Design review of a minibinder against a phage gp6-like connector protein

The surface that the binder covered on the phage gp6-like head-tail connector protein from Parvularcula was mostly helical. Leucines, alanines and tyrosines formed a nonpolar patch, accompanied by charged arginines and glutamates. The starting minibinder, 63 residues long, laid two helices across this surface. All structures and binding outcomes described here were predicted by computation, and none came from an experiment.

Target sequence: MYTLLTPPASEPLSLSDVKTALRIDHDDDDTALAGMIATARTFLERRLDHAFLDQSWQARVEGAPDGPVPLRPGAVTAVTSVTITDEDGATTALSSDDWRLCGSKPESIQFLTPLPSSTSHIDVVYSSGAADTDDIPADLLRALYLLTAHYYEERELFRERRYVPVPLGVEALIEAYKEVRL

Starting binder sequence: SVVVYESEEERARARRELRRLFRELLRAFDRNEAAGGGDPELFRAFRAALRRFAEFAARNPQL

Predicted structure:
Amino acid sequence: MYTLLTPPASEPLSLSDVKTALRIDHDDDDTALAGMIATARTFLERRLDHAFLDQSWQARVEGAPDGPVPLRPGAVTAVTSVTITDEDGATTALSSDDWRLCGSKPESIQFLTPLPSSTSHIDVVYSSGAADTDDIPADLLRALYLLTAHYYEERELFRERRYVPVPLGVEALIEAYKEVRL
Amino acid sequence: SVVVYESEEERARARRELRRLFRELLRAFDRNEAAGGGDPELFRAFRAALRRFAEFAARNPQL
């Protein structure tokens, strides 16, 4: 179970940058565009398991896991705390010597010593995402821009009454993007 | 109008076409960015590729 503790301070793409890139010279769609940026960012973070900008989360894991535990979204930059709660409700903080981040981003935590069998759950508080926009992988920014542009173009198609709005075919867009490799 | 597939092969062909349209969109985007936004023909090519991808996606929502 994952709980957002601190959301990112800003969006990875500014409204101004999107409007400039798409040659939008009016303010009529500003609210909708801002929503499209946030929607595209949230969707991509979930689907690619990759945080764009710095944000903090709590992962709660039931029991005592045997292998790596996912920390979503990935690109974990820091672990603030790891707390074990036993069957009696007593808590113990693990030291940084008792775990390691793993995975290629990284995006998982591995415990280095066996956890007590009396473990009820584990809470991991961590941060994921880049410190600023310049540190975001360029391919992630490109995907975000293109998905935002796609949402805007769909709205234009609807205004022209060429297509009825439907749930987005974003699965195919994500699959095509994955083949290019992040 | 929404495309309805009669077979998995038809669905697979549609998925390959969507990927082709996306790769064309990527190329058009990259060319426009490399030109710094100063070439109107490259911008129009980008917008056309975006339109083609969006239209195909709208007709094929289940892909």
């Amino acid at each position: 179970m994952y709980t957002l503790l601190t959301p990112p301070a800003s969006e990875p793409l500014s409204l101004s940058d999107v409007k400039t890139a798409l040659r939008i010279d009016h303010d009529d769609d500003d609210t909708a565009l801002a929503g499209m940026i946030a929607t595209a960012r949230t969707f991509l973070e979930r689907r690619l398991d990759h945080a764009f900008l710095d944000q903090s989360w709590q992962a709660r894991v039931e029991g005592a896991p045997d292998g790596p535990v996912p920390l979503r979204p990935g690109a974990v930059t820091a672990v603030t705390s790891v707390t074990i709660t036993d069957e009696d409700g007593a808590t113990t903080a693990l030291s940084s010597d008792d775990w390691r981040l793993c995975g290629s981003k990284p995006e998982s935590i591995q415990f280095l010593t066996p956890l007590p069998s009396s473990t009820s759950h584990i809470d991991v508080v961590y941060s994921s995402g880049a410190a600023d926009t310049d540190d975001i992988p360029a391919d992630l920014l490109r995907a975000l821009y293109l998905l935002t542009a796609h949402y805007y173009e769909e709205r234009e198609l609807f205004r022209e009454r060429r297509y009825v709005p439907v749930p987005l075919g974003v699965e195919a867009l994500i699959e095509a993007y994955k083949e290019v490799r992040l | 109008s929404v495309v309805v597939y009669e077979s998995e092969e038809e669905r697979a062909r549609a998925r390959r076409e969507l990927r082709r349209l996306f790769r064309e969109l990527l190329r058009a985007f990259d060319r426009n960015e490399a030109a710094g936004g100063g070439d109107p023909e490259l911008f129009r090519a980008f917008r056309a590729a975006l339109r083609r991808f969006a239209e195909f996606a709208a007709r094929n929502p289940q892909l």

Each trial was made from, and compared with, the best design up to that point, called the parent. Every changed residue belonged to the binder.

Trial 1. L50->F enlarged a leucine in the second helix that rested against target A149 and E153. Predicted binding was far weaker, and the variant could not be placed reliably on the target. The space beside the target helix probably accommodated a leucine but not a rigid aromatic ring.

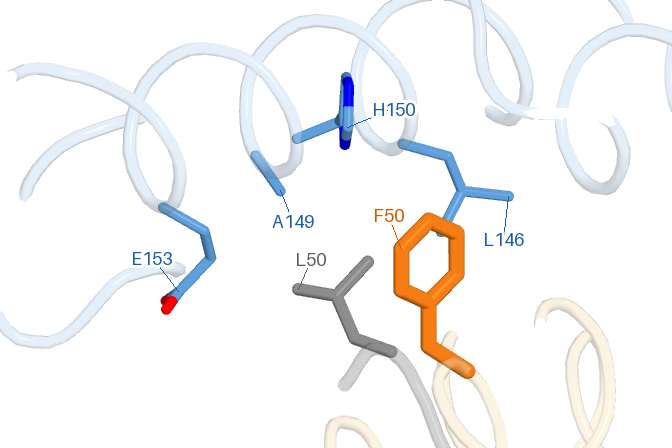
L50->F is shown with the old side chain in gray, the new one in orange, and target L146, A149, H150 and E153 in blue. Here and below, any dashes link polar atoms that lie close in one sampled model; the text follows the consensus of the predictions, so the two can differ.

Trial 2. L26->R/P61->I replaced a first-helix leucine that lay against target R142 and V180, and a loop proline that touched target V166. The pair was predicted to diminish binding greatly, leaving no dependable model of the complex. An arginine next to target R142 could have been repelled, although the proline change may also have contributed.

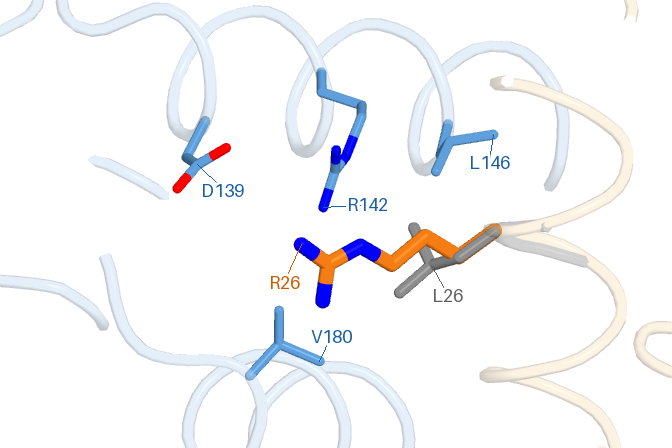
L26->R is overlaid on the parent's pose, near target D139, R142, L146 and V180.

Trial 3. L26->E/F29->I altered neighboring turns of the first helix, where L26 met target R142 and V180, and F29 covered target R142, Y145 and L146. Predicted affinity was much lower, and no clear binding arrangement emerged. Glutamate could in principle have paired with target R142, but any such benefit was probably outweighed by the loss of nonpolar packing at one or both positions.

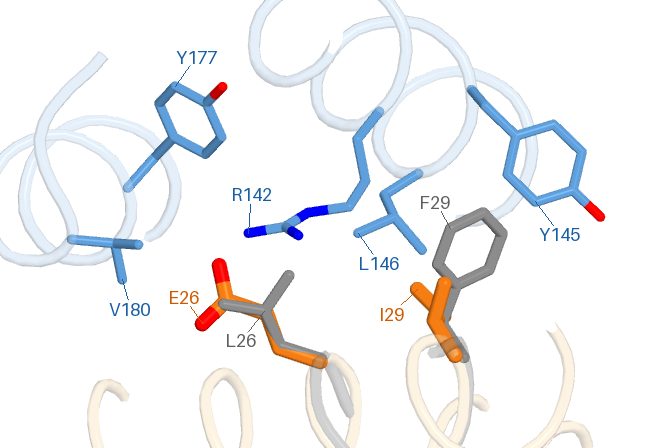
L26->E/F29->I is overlaid on the parent's pose, with target R142, Y145, L146, Y177 and V180.

Trial 4. N32->H/A54->M changed a first-helix asparagine that had no lasting target contact and a second-helix alanine that touched target E153. Together they were predicted to boost binding, and the variant became the parent. H32 formed a hydrogen bond to the backbone of target A21, while M54 extended across target H150, E153, E154 and L168. Contacts shifted elsewhere too: binder F53 gained target A172, for example, and binder F46 and R47 let go of target L22. The new hydrogen bond and the longer nonpolar side chain could each have helped, but their effects were not separated.

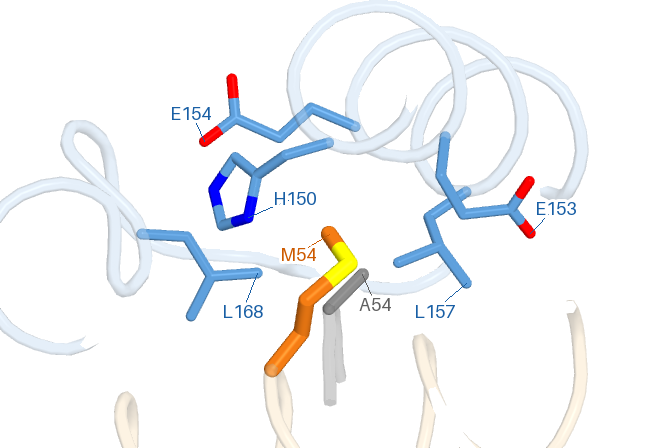
A54->M is shown among target H150, E153, E154, L157 and L168.

Trial 5. L26->V/F43->R shortened the leucine that now touched target R142 and Y177, and put a charge in place of a second-helix ring lying on target L22 and R23. Predicted binding was much weaker, with no trustworthy placement of the binder. Valine has less reach than leucine and suits helices less well, while the new arginine would have faced a like charge in target R23. Either could have been responsible.

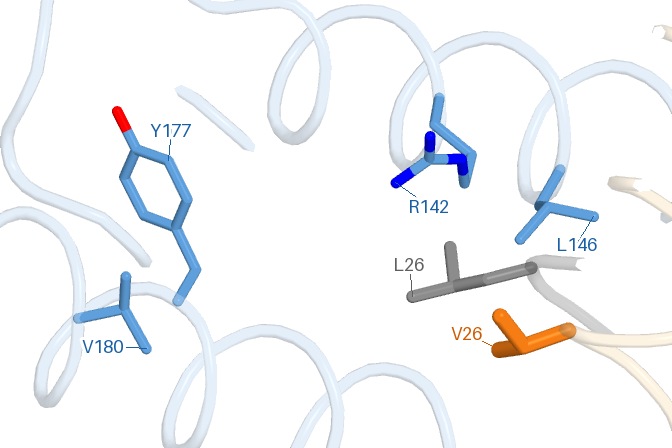
L26->V is shown beside target R142, L146, Y177 and V180.

Trial 6. D39->H/F46->Y replaced a loop aspartate that grazed target R23 and a second-helix phenylalanine seated against target L146 and A149. The changes were predicted to diminish binding sharply, and the binder's position became uncertain. Burying the tyrosine hydroxyl among nonpolar residues may have been costly, as may removing a negative charge near the target arginine.

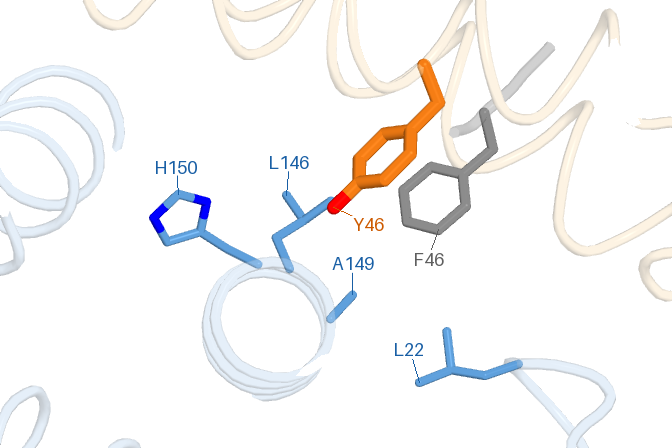
F46->Y is shown with target L22, L146, A149 and H150.

Trial 7. D30->K/H32->F changed two polar residues of the first helix: D30 formed a salt bridge with target R142, and H32 was hydrogen-bonded to the backbone of target A21. Predicted affinity was far lower, and the modelled complex was too uncertain to interpret. Lysine would have turned an attraction into a repulsion, and a phenylalanine side chain cannot make the histidine's hydrogen bond, so both were plausible causes.

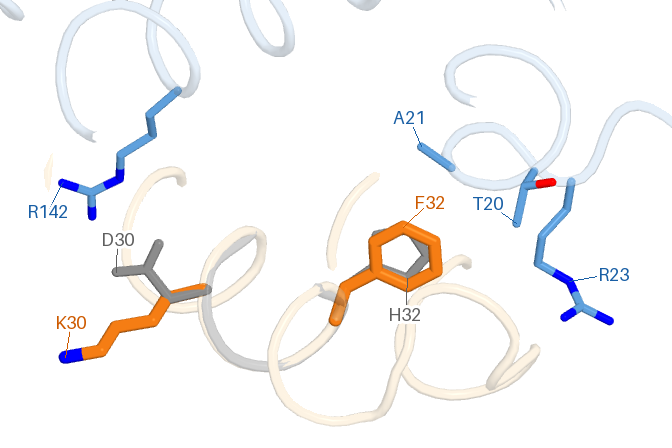
D30->K/H32->F is overlaid on the parent's pose, near target T20, A21, R23 and R142.

Trial 8. H32->M, on its own, replaced the histidine bonded to the backbone of target A21. This was predicted to diminish binding severely, and no reliable bound structure was obtained. Position 32 seemed to need a polar side chain, since the original asparagine had supported a complex even without a lasting contact, whereas the methionine and phenylalanine variants had not.

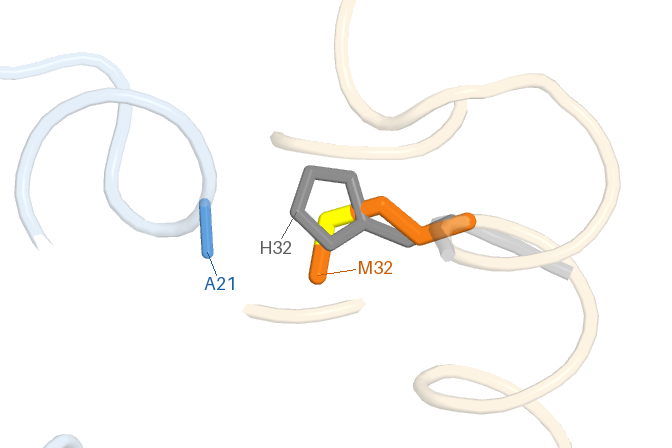
H32->M is overlaid on the parent's pose, next to target A21.

Trial 9. G37->A added a methyl group in the loop between the binder's helices, where glycine made a backbone hydrogen bond to target R23. Predicted binding was stronger, and the change was carried forward. A37 kept that bond and also touched target T20. Binder H32 gained contact with target R23, although binder F22 lost target L173 and binder F46 lost target A149. The methyl group probably filled a small gap and may also have made the loop less flexible.

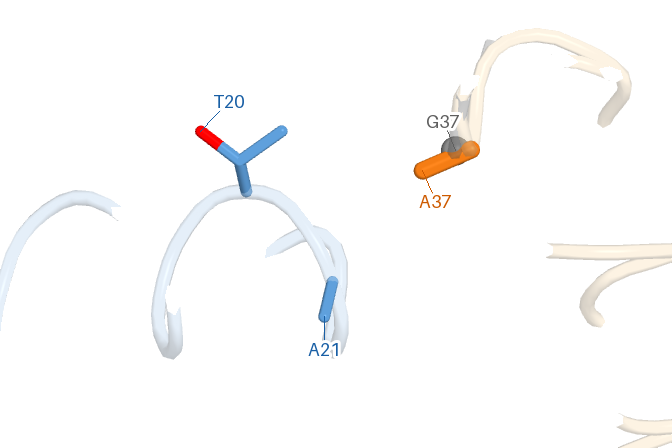
G37->A is shown beside target T20 and A21.

Trial 10. F43->R/M54->N made two second-helix positions polar. F43 had leaned on target L22 and R23, and M54 on target H150, E153, E154 and L168. The variant had much lower predicted affinity and no well-defined position on the target. Lost nonpolar packing was a likely reason. F43->R had now appeared in two large losses, but each time with another change, so its own cost remained unknown.

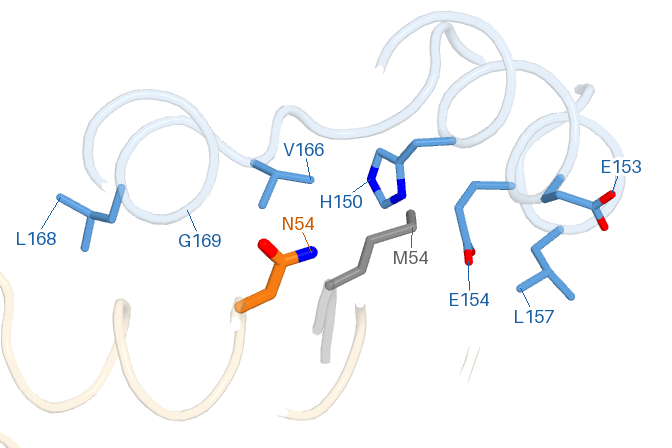
M54->N is shown with nearby target residues, including H150, E153, E154 and L168.

Trial 11. R16->E/A37->G reversed a first-helix charge that had no regular target partner and removed the loop methyl group that touched target T20. Predicted binding was weaker. E16 found no partner either, and G37 kept the backbone bond to target R23 but lost target T20. Binder H32 no longer rested on target R23, while binder F22 and L26 picked up target L173 and Y177, respectively. Because this largely undid trial 9, the missing methyl group was the likelier cause.

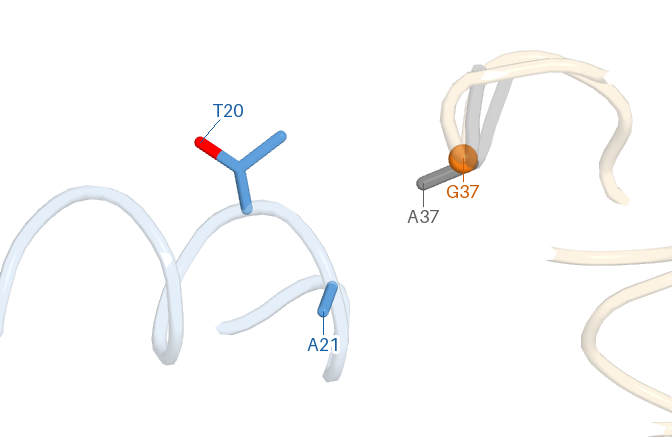
A37->G is shown next to target T20 and A21.

Trial 12. D30->Y/M54->Q replaced the aspartate paired with target R142 and the methionine spread over target H150, E153, E154 and L168. The combination was predicted to diminish binding greatly, and it yielded no credible complex. Tyrosine could not keep the salt bridge, and glutamine is much more polar than methionine despite its similar length. Either difference might have accounted for the loss.

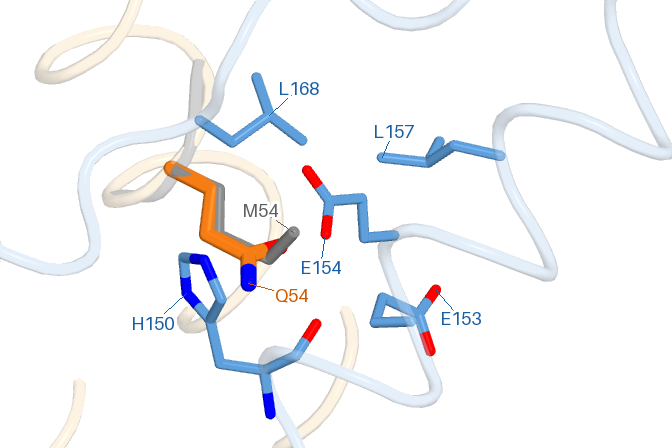
M54->Q is overlaid on the parent's pose, among target H150, E153, E154, L157 and L168.

Trial 13. R51->M/A57->V altered the second helix. R51 formed salt bridges with target E153 and E160 and lay along target L157, while A57 only brushed target G169 and A172. Predicted affinity was far lower, and the new contacts could not be assigned with confidence. Removing a positive charge from this acidic patch probably hurt, though the branched valine could also have crowded the target or strained the helix.

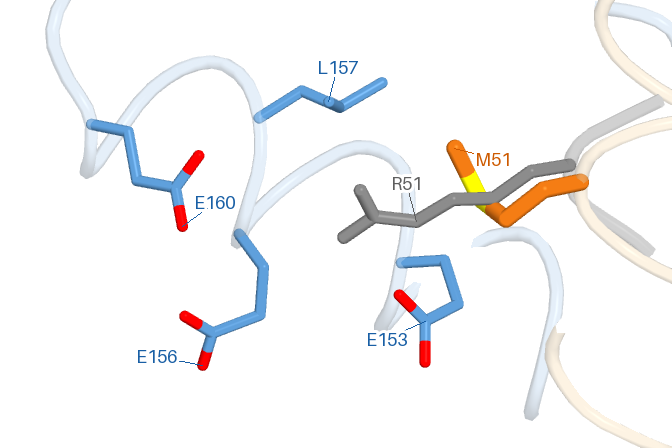
R51->M is shown facing target E153, E156, L157 and E160.

Trial 14. R15->K exchanged one positive side chain for another at a first-helix position with no persistent target contact. Predicted binding was essentially unchanged, and the parent was retained. K15 also stayed clear of the target, consistent with a conservative change outside the interface.

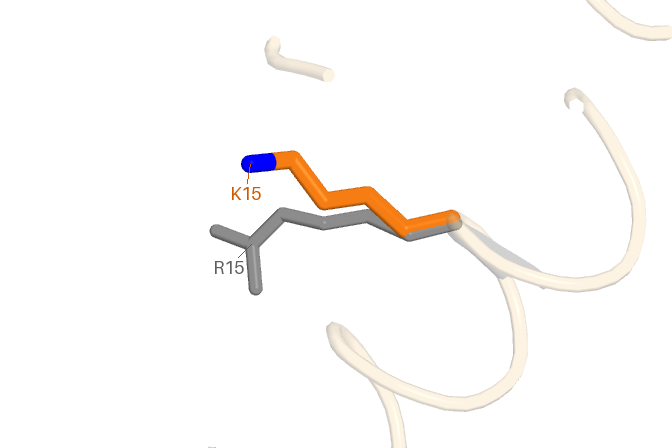
R15->K is shown with no target residue near enough to draw.

Trial 15. L26->N put a polar amide in place of the leucine lying against target R142 and V180. Predicted binding was far weaker, without a convincing bound arrangement. As the only unaccompanied change at position 26, this gave the clearest evidence that the leucine mattered, probably through nonpolar packing and its preference for helices. The earlier arginine, glutamate and valine variants fitted that reading.

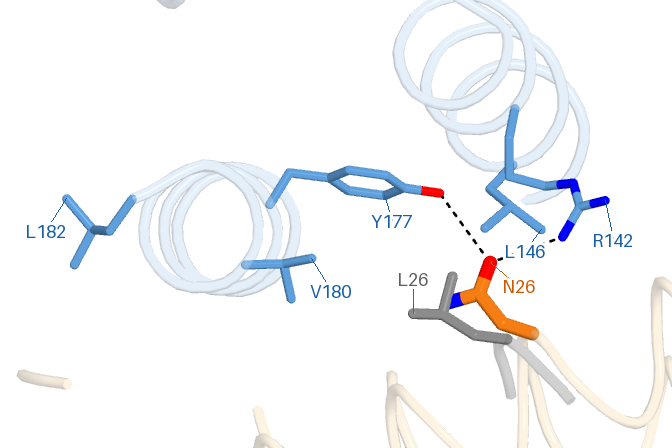
L26->N is shown among target R142, L146, Y177, V180 and L182.

Trial 16. V2->I/E33->M changed a valine near the binder's N terminus, with no sustained target contact, and a first-helix glutamate that only skimmed target A21. Predicted affinity was higher, and this variant became the parent. M33 settled against target A21 and Y145, while I2 remained off the interface. A flexible nonpolar side chain suits an alanine and an aromatic ring better than a carboxylate does, so M33 was the likelier source of the gain, although it was not tried alone.

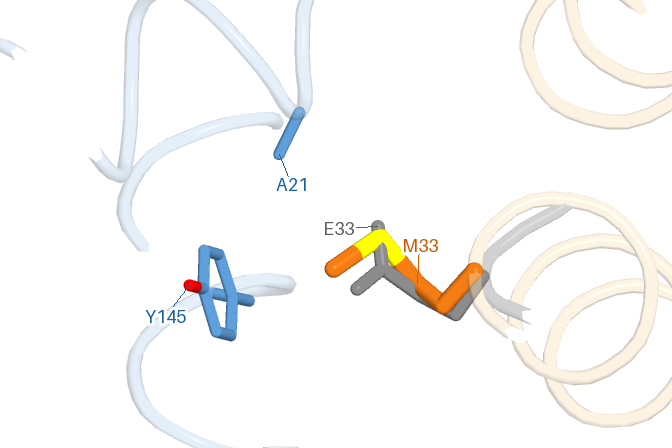
E33->M is shown with target A21 and Y145.

Trial 17. F22->M/R59->K replaced a first-helix ring resting on target A176, Y177 and V180, and a second-helix arginine that had no stable target contact in this parent. Predicted affinity stayed about the same, and neither change was kept. M22 preserved the ring's contacts and added target L173, while K59 had no lasting partner. Binder L18, R19 and L26 also gained packing against target A176, E179 and R181, respectively. Methionine apparently could stand in for the ring, but the extra contacts brought no evident advantage.

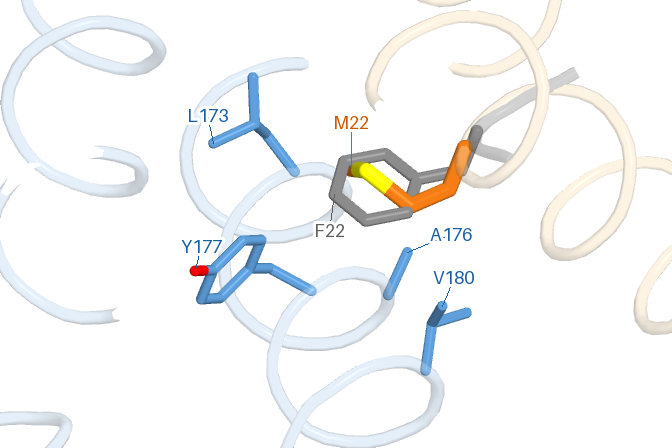
F22->M is shown against target L173, A176, Y177 and V180.

Trial 18. R23->W/M54->Y introduced an aromatic residue into each helix. The binder's R23 had only marginal contact with target V180, and M54 lay on target H150, E153 and E154. The pair was predicted to diminish binding. W23 rested on target V180, and Y54 touched target H150 and L168 but not E153 or E154. Binder R47 and L50 also lost packing against target E153, as did binder R51 against target L157. The bulky tyrosine may have pushed the second helix away, though a cost from the tryptophan could not be excluded.

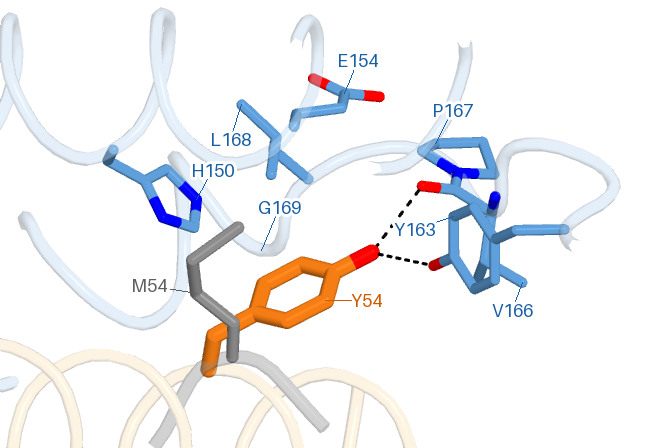
M54->Y is shown with surrounding target residues, including H150, E154, Y163 and L168.

The best design overall came from trial 16 and carried V2->I/N32->H/E33->M/G37->A/A54->M. Its predicted binding was far stronger than that of the starting design, and its interface was modelled with confidence.

Final binder sequence: SIVVYESEEERARARRELRRLFRELLRAFDRHMAAGAGDPELFRAFRAALRRFMEFAARNPQL

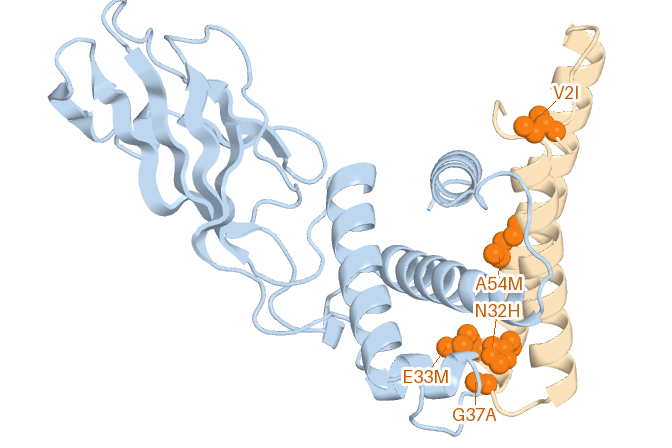
The whole final complex is shown with the target in pale blue, the binder in pale orange, and the side chains that differ from the start as orange spheres.

For this target, the predictions favored a closely fitted nonpolar core. Binder F22, L25, L26 and F29 covered target R142, Y145, L146, A176, Y177 and V180 from the first helix, while binder F46, L50 and F53 met target L146, A149, A172 and L173 from the second. Single changes supported leucine at positions 26 and 50, whereas position 22 appeared to accept phenylalanine or methionine. Complementary charges bordered this core: binder D30 paired with target R142, binder R19 with target E179, and binder R47 and R51 with target E153, with R51 also reaching target E160.

The predicted gains came around the edges of the core. Near target T20 to R23, the favored binder had a hydrogen-bonding histidine at 32, a flexible nonpolar methionine at 33, a small alanine at 37 and the original phenylalanine at 43. Over target H150, E153 and E154, it had methionine at 54, although that position was never changed alone.

The predictions argued most directly against an aromatic ring at binder position 50, a polar residue at 26, a nonpolar one at 32 and glycine at 37. With less certainty, because the changes came in pairs, they also argued against giving up the rings at 29 and 43, adding a hydroxyl at 46, removing the charges at 30 and 51, and placing an amide or a bulky ring at 54.